Designing a minibinder against an Aquimarina DUF1801 protein

The target is a DUF1801 domain-containing protein from Aquimarina.

Target sequence: MSSRDRYTEIINGMKSDDKQLQWHTMVKWCTLWIDVEKKELKPLLELIKECKEVGFWECYYPSQSHYALGLSLGKNYDERYNLPMVYIRYNADKNNFDVQYQKGQGGETTRVDCGSKLSENHFKSITHWLGDKKNNSRDPENE

Starting binder: RKRKFSLEELFDVESGDESADVFAIVAIADRTARKNPDMSKEDIEELMDELYEEYDSAEALLNLLDAV

Predicted complex (target, then binder):
Amino acid sequence: MSSRDRYTEIINGMKSDDKQLQWHTMVKWCTLWIDVEKKELKPLLELIKECKEVGFWECYYPSQSHYALGLSLGKNYDERYNLPMVYIRYNADKNNFDVQYQKGQGGETTRVDCGSKLSENHFKSITHWLGDKKNNSRDPENE
Amino acid sequence: RKRKFSLEELFDVESGDESADVFAIVAIADRTARKNPDMSKEDIEELMDELYEEYDSAEALLNLLDAV
Repeated sequence: MSSRDRYTEIINGMKSDDKQLQWHTMVKWCTLWIDVEKKELKPLLELIKECKEVGFWECYYPSQSHYALGLSLGKNYDERYNLPMVYIRYNADKNNFDVQYQKGQGGETTRVDCGSKLSENHFKSITHWLGDKKNNSRDPENE
Repeated sequence: RKRKFSLEELFDVESGDESADVFAIVAIADRTARKNPDMSKEDIEELMDELYEEYDSAEALLNLLDAV
């Protein structure tokens, strides 16, 4: 598959509302950054895969912001607009993840440095901020 | 030769998700900066602003990316 075809596939996958396709697309997105654009993002790819192991692929919808992984209960931009967001970014020069907790689009943001790998407590904090399936009855349009 | 700035500084996380087409804009900016280490952060930001305002389609962006 050509690099052009890989870009096209990722763009199309990102436009889907299907959660599993979105997560598989995030794997392809990060892999393309590594393989084609030579970014030192292997730890971020490992994190995306670890999200599957901890159940985030079932609970949350992924998104992207530049080189960061976004997490939310909302399936697309309109649904996420007023929902809590988490962005996870890897900085290769520092070998450091940071996690940004955001109240909604353009809202207050708190940043936490997590070191070279997220701990179990970091994952728990993310779940606490975002909520889970049992609390996923919110409707952004009715708030 | 190293760039005058880190790309992480240019692409600090902003509020909100990006459209799928914006992924191509970020890739154009990243590849341009990598291939032109003498370009300033401001030069790359201007490039991105022009792309955000003027792109016609994902296909047009991918054509530009191929040319970089």

All structures and binding changes described here are computational predictions, not experimental observations.

The first variant is D30H+E53D. Binder Asp30, in helix 1, lies against target Trp33, forms a salt bridge with Lys39 and hydrogen-bonds to Tyr67, but sits near the like-charged Glu37. Binder Glu53 has no lasting contact. The pair is worth a look, because it is predicted to impair binding severely. No reliable pose emerges, so poor fit of the bulkier histidine is only a guess.

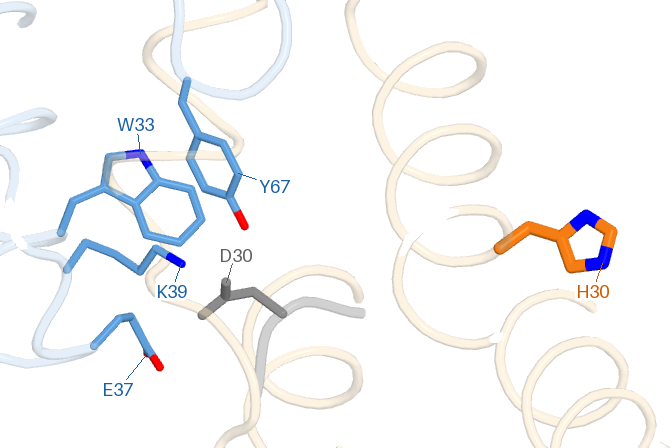
D30H overlaid on the parent's pose near target Trp33, Glu37, Lys39 and Tyr67, with the old side chain gray, the new one orange and target residues blue. Throughout, dashed lines are the polar contacts of just the one model drawn; some don't hold up in repeat predictions, and the text doesn't count them.

E8Q+E14H+S15I alters the binder loop preceding helix 1. Glu8 sits near target Asp93, Glu14 has no regular partner, and Ser15 grazes target Gln102. Against the parent sequence, the best design so far, this variant is expected to lose heavily on binding. The new side chains reach target Arg89, His66 and Tyr87, respectively, but binder Glu18 loses its hydrogen bonds to target Gln64 and His66, which may outweigh those gains.

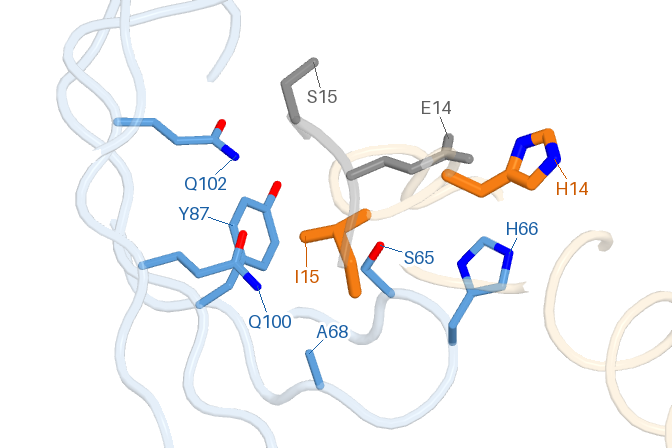
S15I and E14H near target Ser65, His66, Tyr87 and Gln102, with the old binder overlaid on the new pose.

In F11W+E18K+D30L, binder Phe11 starts against target His66 and Tyr67, Glu18 along target Gln64 to His66, and Asp30 beside target Trp33 and Lys39. The predicted binding outlook is strongly negative. The binder cannot be placed with confidence. Reversing a charge and removing polar bonds could both hurt, but the effects cannot be separated.

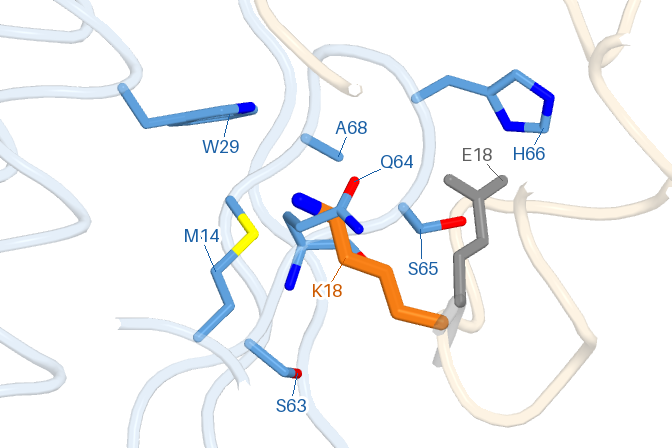
E18K overlaid on the parent's pose near target Gln64, Ser65 and His66.

E8D+A24E shortens the binder's acid near target Asp93 and replaces a helix 1 alanine that brushes target Ile11. It merits attention because modelled binding weakens sharply. There is no dependable pose to explain this, though a charge beside the nonpolar Ile11 could be costly.

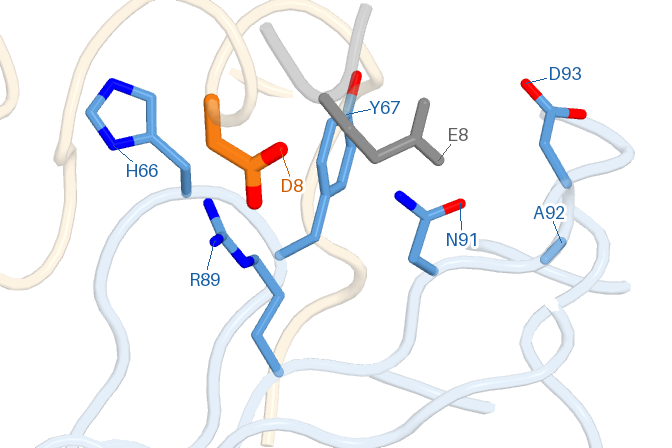
E8D overlaid on the parent's pose near target Arg89, Asn91 and Asp93.

L10D+D30N replaces binder Leu10, a loop residue without a steady partner, and Asp30, which pairs with target Lys39 close to Glu37. Against the parent sequence, it likely wins on predicted binding, and both replacements carry forward. Asp10 gains a backbone hydrogen bond with target Arg89. Asn30 gives up the salt bridge but stays against target Trp33 and Lys39 and hydrogen-bonds to the Glu37 backbone. A neutral amide plausibly relieves repulsion without adding bulk, although either replacement could supply the gain.

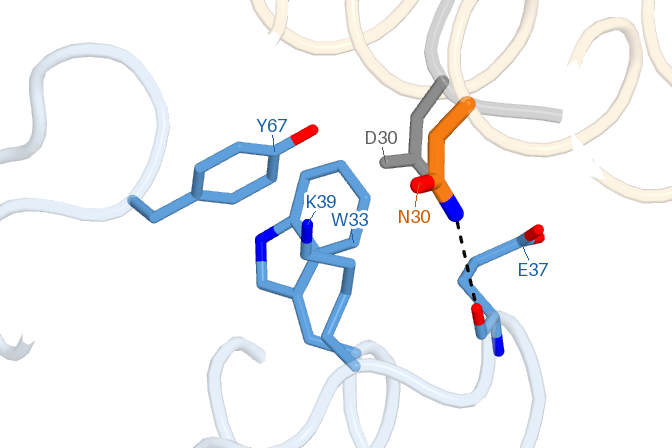
D30N beside target Trp33, Glu37, Lys39 and Tyr67.

Next comes F11A+G16D+V26L. In the new parent, binder Phe11 touches target His66 and makes a backbone hydrogen bond with Arg89. Binder Gly16 makes one with target Ser65, and binder Val26 rests on target Trp33, His66 and Tyr67. The computed binding outlook is positive, and all three replacements join the parent sequence.

Asp16 forms a salt bridge with target Arg80 and hydrogen-bonds to Ser63, Tyr87 and Gln105, a charge and set of donors well suited to a carboxylate. Binder Asp17, which originally served that site, now lies along target Gln64 to His66. Ala11 has backbone bonds with target Arg89 and Arg111, while Leu26 still covers target Trp33 and His66. The reseated loop is a plausible source of the gain, but no replacement is tested alone.

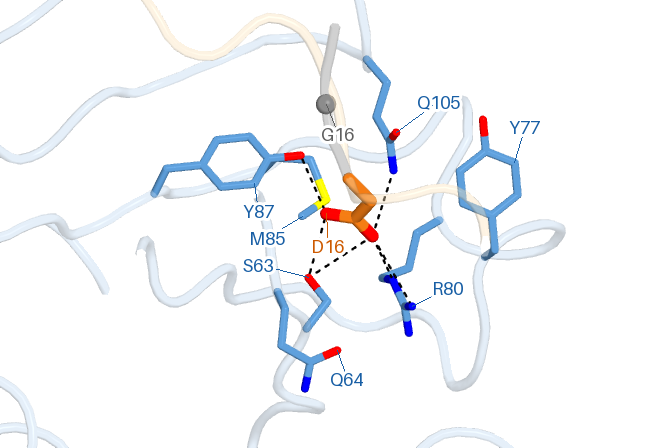
G16D among target Ser63, Tyr77, Arg80, Tyr87 and Gln105.

E14Y+F23I+E59D spans three regions of the binder. Glu14 has backbone bonds with target Gln102 and Gly106; Phe23 nestles among target Tyr7, Ile10, Ile11, Met14, Trp29 and Trp33; and Glu59, in helix 3, skims target Arg4. The combination is instructive because it is predicted to impair binding. Tyr14 keeps the backbone bonds and Asp59 gains a salt bridge with Arg4, but Ile23 no longer reaches target Ile10 or Met14. The smaller side chain probably underfills this hydrophobic pocket.

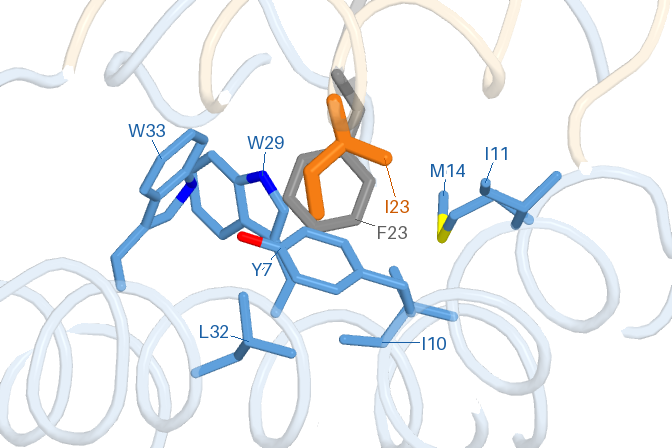
F23I among target Tyr7, Ile10, Ile11, Met14, Trp29 and Trp33.

In V22I+A27G+N63D, binder Val22 initially grazes target His66, Ala27 fits against target Tyr7 and Trp33, and Asn63 hydrogen-bonds to target Arg4. Compared with the parent sequence, the variant likely loses by a wide margin in modelled binding. Asp63 forms a salt bridge with Arg4, but Ile22 finds no stable partner and Gly27 hardly reaches the aromatic rings. Glycine may both leave a gap and loosen helix 1.

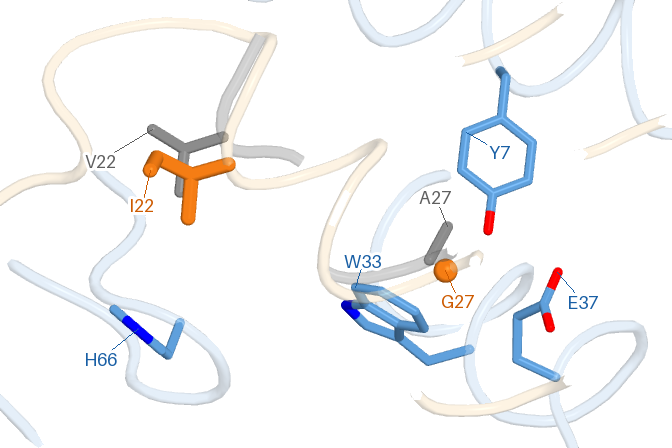
A27G and V22I near target Tyr7, Trp33, Glu37 and His66.

E18R+A27S+L65A changes binder Glu18, now resting on target Tyr77, along with Ala27 and Leu65, which both touch target Tyr7. Its predicted binding outlook is very poor. Ser27 keeps that contact and hydrogen-bonds to target Trp33, but Arg18 and Ala65 disengage, and binder Glu14 loses its backbone bonds. Thinner cover for Tyr7 and a disturbed loop may both contribute.

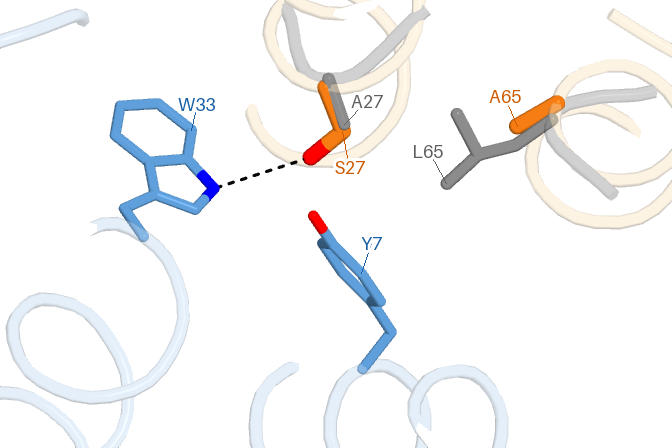
A27S and L65A beside target Tyr7 and Trp33.

D12I+A20K+L62F replaces binder Asp12, paired with target Arg111; Ala20, set against target Ile11 and Met14; and Leu62, lying on target Arg4, Tyr7 and Ile11. It deserves a look because computed binding falls steeply. The pose shifts, with Phe62 keeping the same neighbors, Ile12 meeting target Tyr87, Arg89 and Gln100, and Lys20 losing steady contact. A long, charged lysine may not suit the nonpolar spot that alanine occupies.

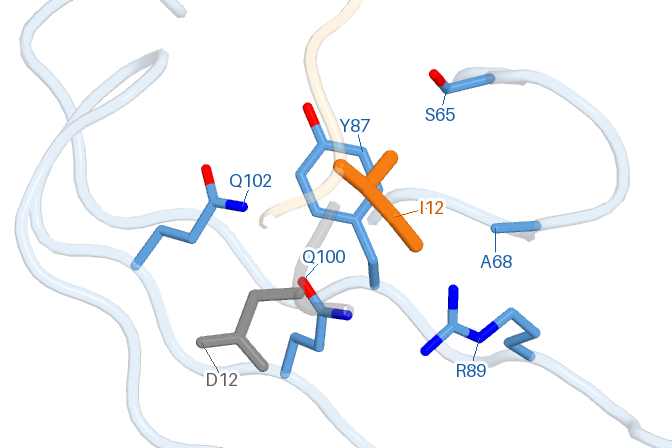
D12I near target Tyr87, Arg89, Gln100 and Gln102, with the old binder overlaid on the new pose.

E14Y+V22I revisits binder Glu14, bonded to target Gln102 and Gly106, and Val22, at the edge of target His66. Against the parent sequence, it likely ties on predicted binding and is not kept. Tyr14 settles against target Tyr87, Arg89 and Gln100, while Ile22 stays marginal. Binder Asp10 loses its links to target Lys94 and Arg111, so the loop seems to trade one set of contacts for another.

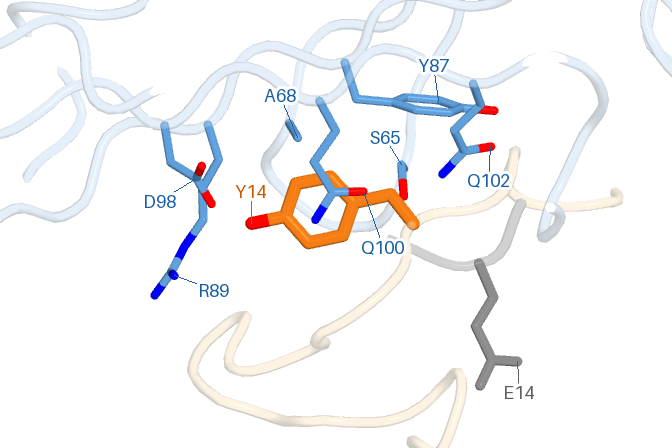
E14Y among target Tyr87, Arg89, Gln100 and Gln102.

In V13I+T32V, binder Val13 starts against target Tyr87 and Gln100, with backbone bonds to Gln100 and Gln102, whereas binder Thr32 has no persistent contact. The modelled binding outlook is strongly negative. No trustworthy pose results. Position 13 may have little spare room, but an effect of Val32 on helix 1 cannot be excluded.

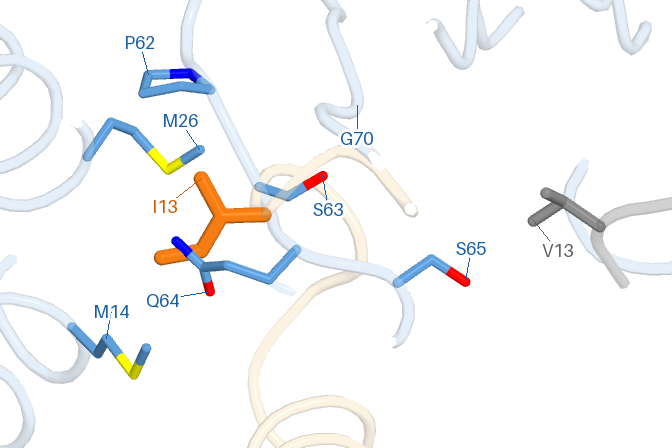
V13I overlaid on the parent's pose, with target Pro62, Ser63, Gln64 and Ser65.

E14Y+A24L again changes the binder glutamate beside target Gln102 and Gly106, together with Ala24, which has no steady partner in this parent. It is worth noting because it is predicted to leave binding about the same, and the parent stays. Tyr14 hydrogen-bonds to target Arg89 and Leu24 reaches target Tyr7 and Ile11, but binder Asp10 again loses target Lys94. These ties suggest that E14Y is not the main liability in E14Y+F23I+E59D.

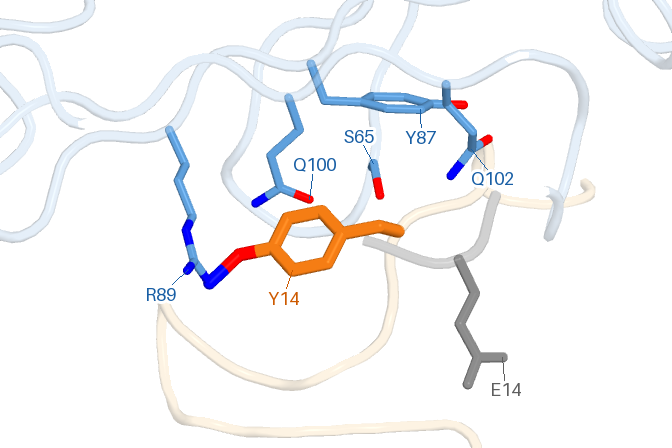
E14Y beside target Ser65, Tyr87, Arg89, Gln100 and Gln102.

E14D+E18V+L62R alters binder Glu14 at target Gln102 and Gly106, Glu18 at target Tyr77, and Leu62 at target Arg4, Tyr7 and Ile11. Against the parent sequence, it is expected to lose badly on binding. Its placement is too uncertain to read contacts from, though Arg62 would bring positive charge to a largely nonpolar patch beside Arg4.

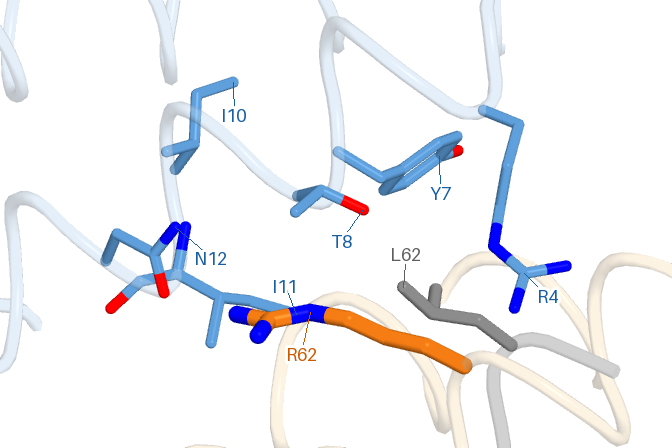
L62R overlaid on the parent's pose near target Arg4, Tyr7 and Ile11.

D10E+D12E+N63D lengthens the binder acids paired with target Lys94 and Arg111 and replaces the asparagine bonded to target Arg4. The predicted binding outlook is neutral, so the parent is retained. Glu10 forms salt bridges with both Lys94 and Arg111, Glu12 loses its bridge, and Asp63 gains one with Arg4, changes that may cancel. The apparent tolerance of N63D here and V22I earlier points toward A27G as the liability in V22I+A27G+N63D.

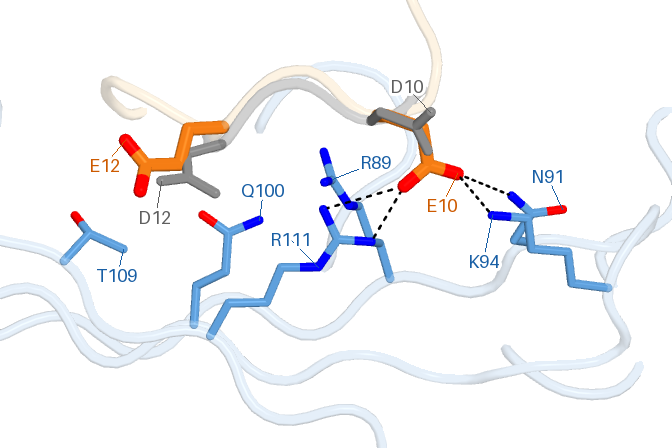
D10E and D12E near target Arg89, Lys94, Gln100, Thr109 and Arg111.

S15N+D17S replaces binder Ser15, which contacts target Ser65 and Gln105, and Asp17, which hydrogen-bonds to target Gln64 and His66. It repays a look because it is predicted to weaken binding. Both new residues move against target Tyr77, and Asn15 makes a backbone bond with target Tyr87. Losing the hold on Gln64 to His66 is a likely cause.

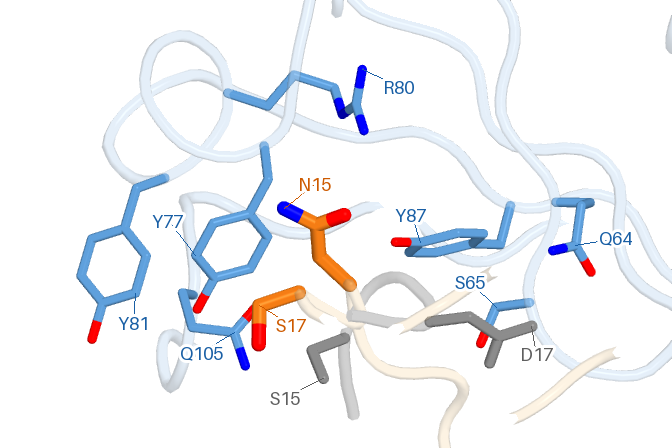
S15N and D17S near target Gln64, Ser65, Tyr77, Tyr87 and Gln105.

The best design overall carries L10D+F11A+G16D+V26L+D30N. It is predicted to bind far better than the starting binder, with a confidently modelled interface.

Final binder: RKRKFSLEEDADVESDDESADVFAILAIANRTARKNPDMSKEDIEELMDELYEEYDSAEALLNLLDAV

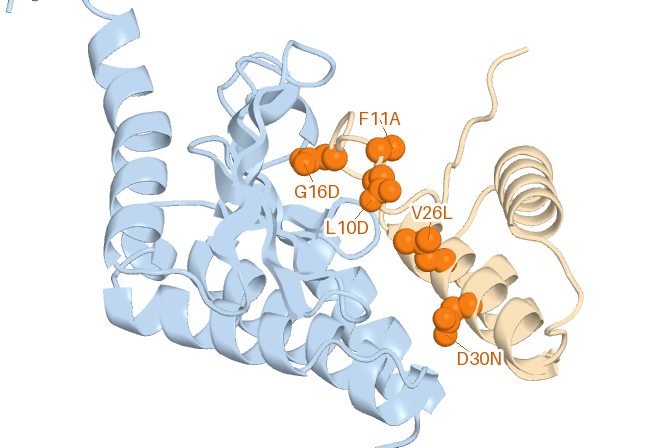
The final complex, with the target pale blue, the binder pale orange and side chains that differ from the start as orange spheres.

The predictions favor a binder with nonpolar helix faces and an acidic loop, although every lesson comes from combined replacements. On the helices, they favor aromatic Phe23 in the pocket lined by target Ile10, Met14, Trp29 and Trp33, small alanines at 20 and 27, and leucines at 26, 62 and 65. Neutral Asn30 and basic Arg31 and Arg34 suit target Glu37, while binder Asn63 and Asp66 meet target Arg4.

In the loop, they favor Asp16 at target Arg80, Asp17 along target Gln64 to His66, compact Val13 against target Tyr87, and acids at 10 and 12 facing target Lys94 and Arg111. They argue against positive charge at binder positions 18, 20 or 62, smaller side chains at 23, 27 or 65, bulkier ones at 30, and new loop contacts that cost the hydrogen bonds to target Gln64 and His66.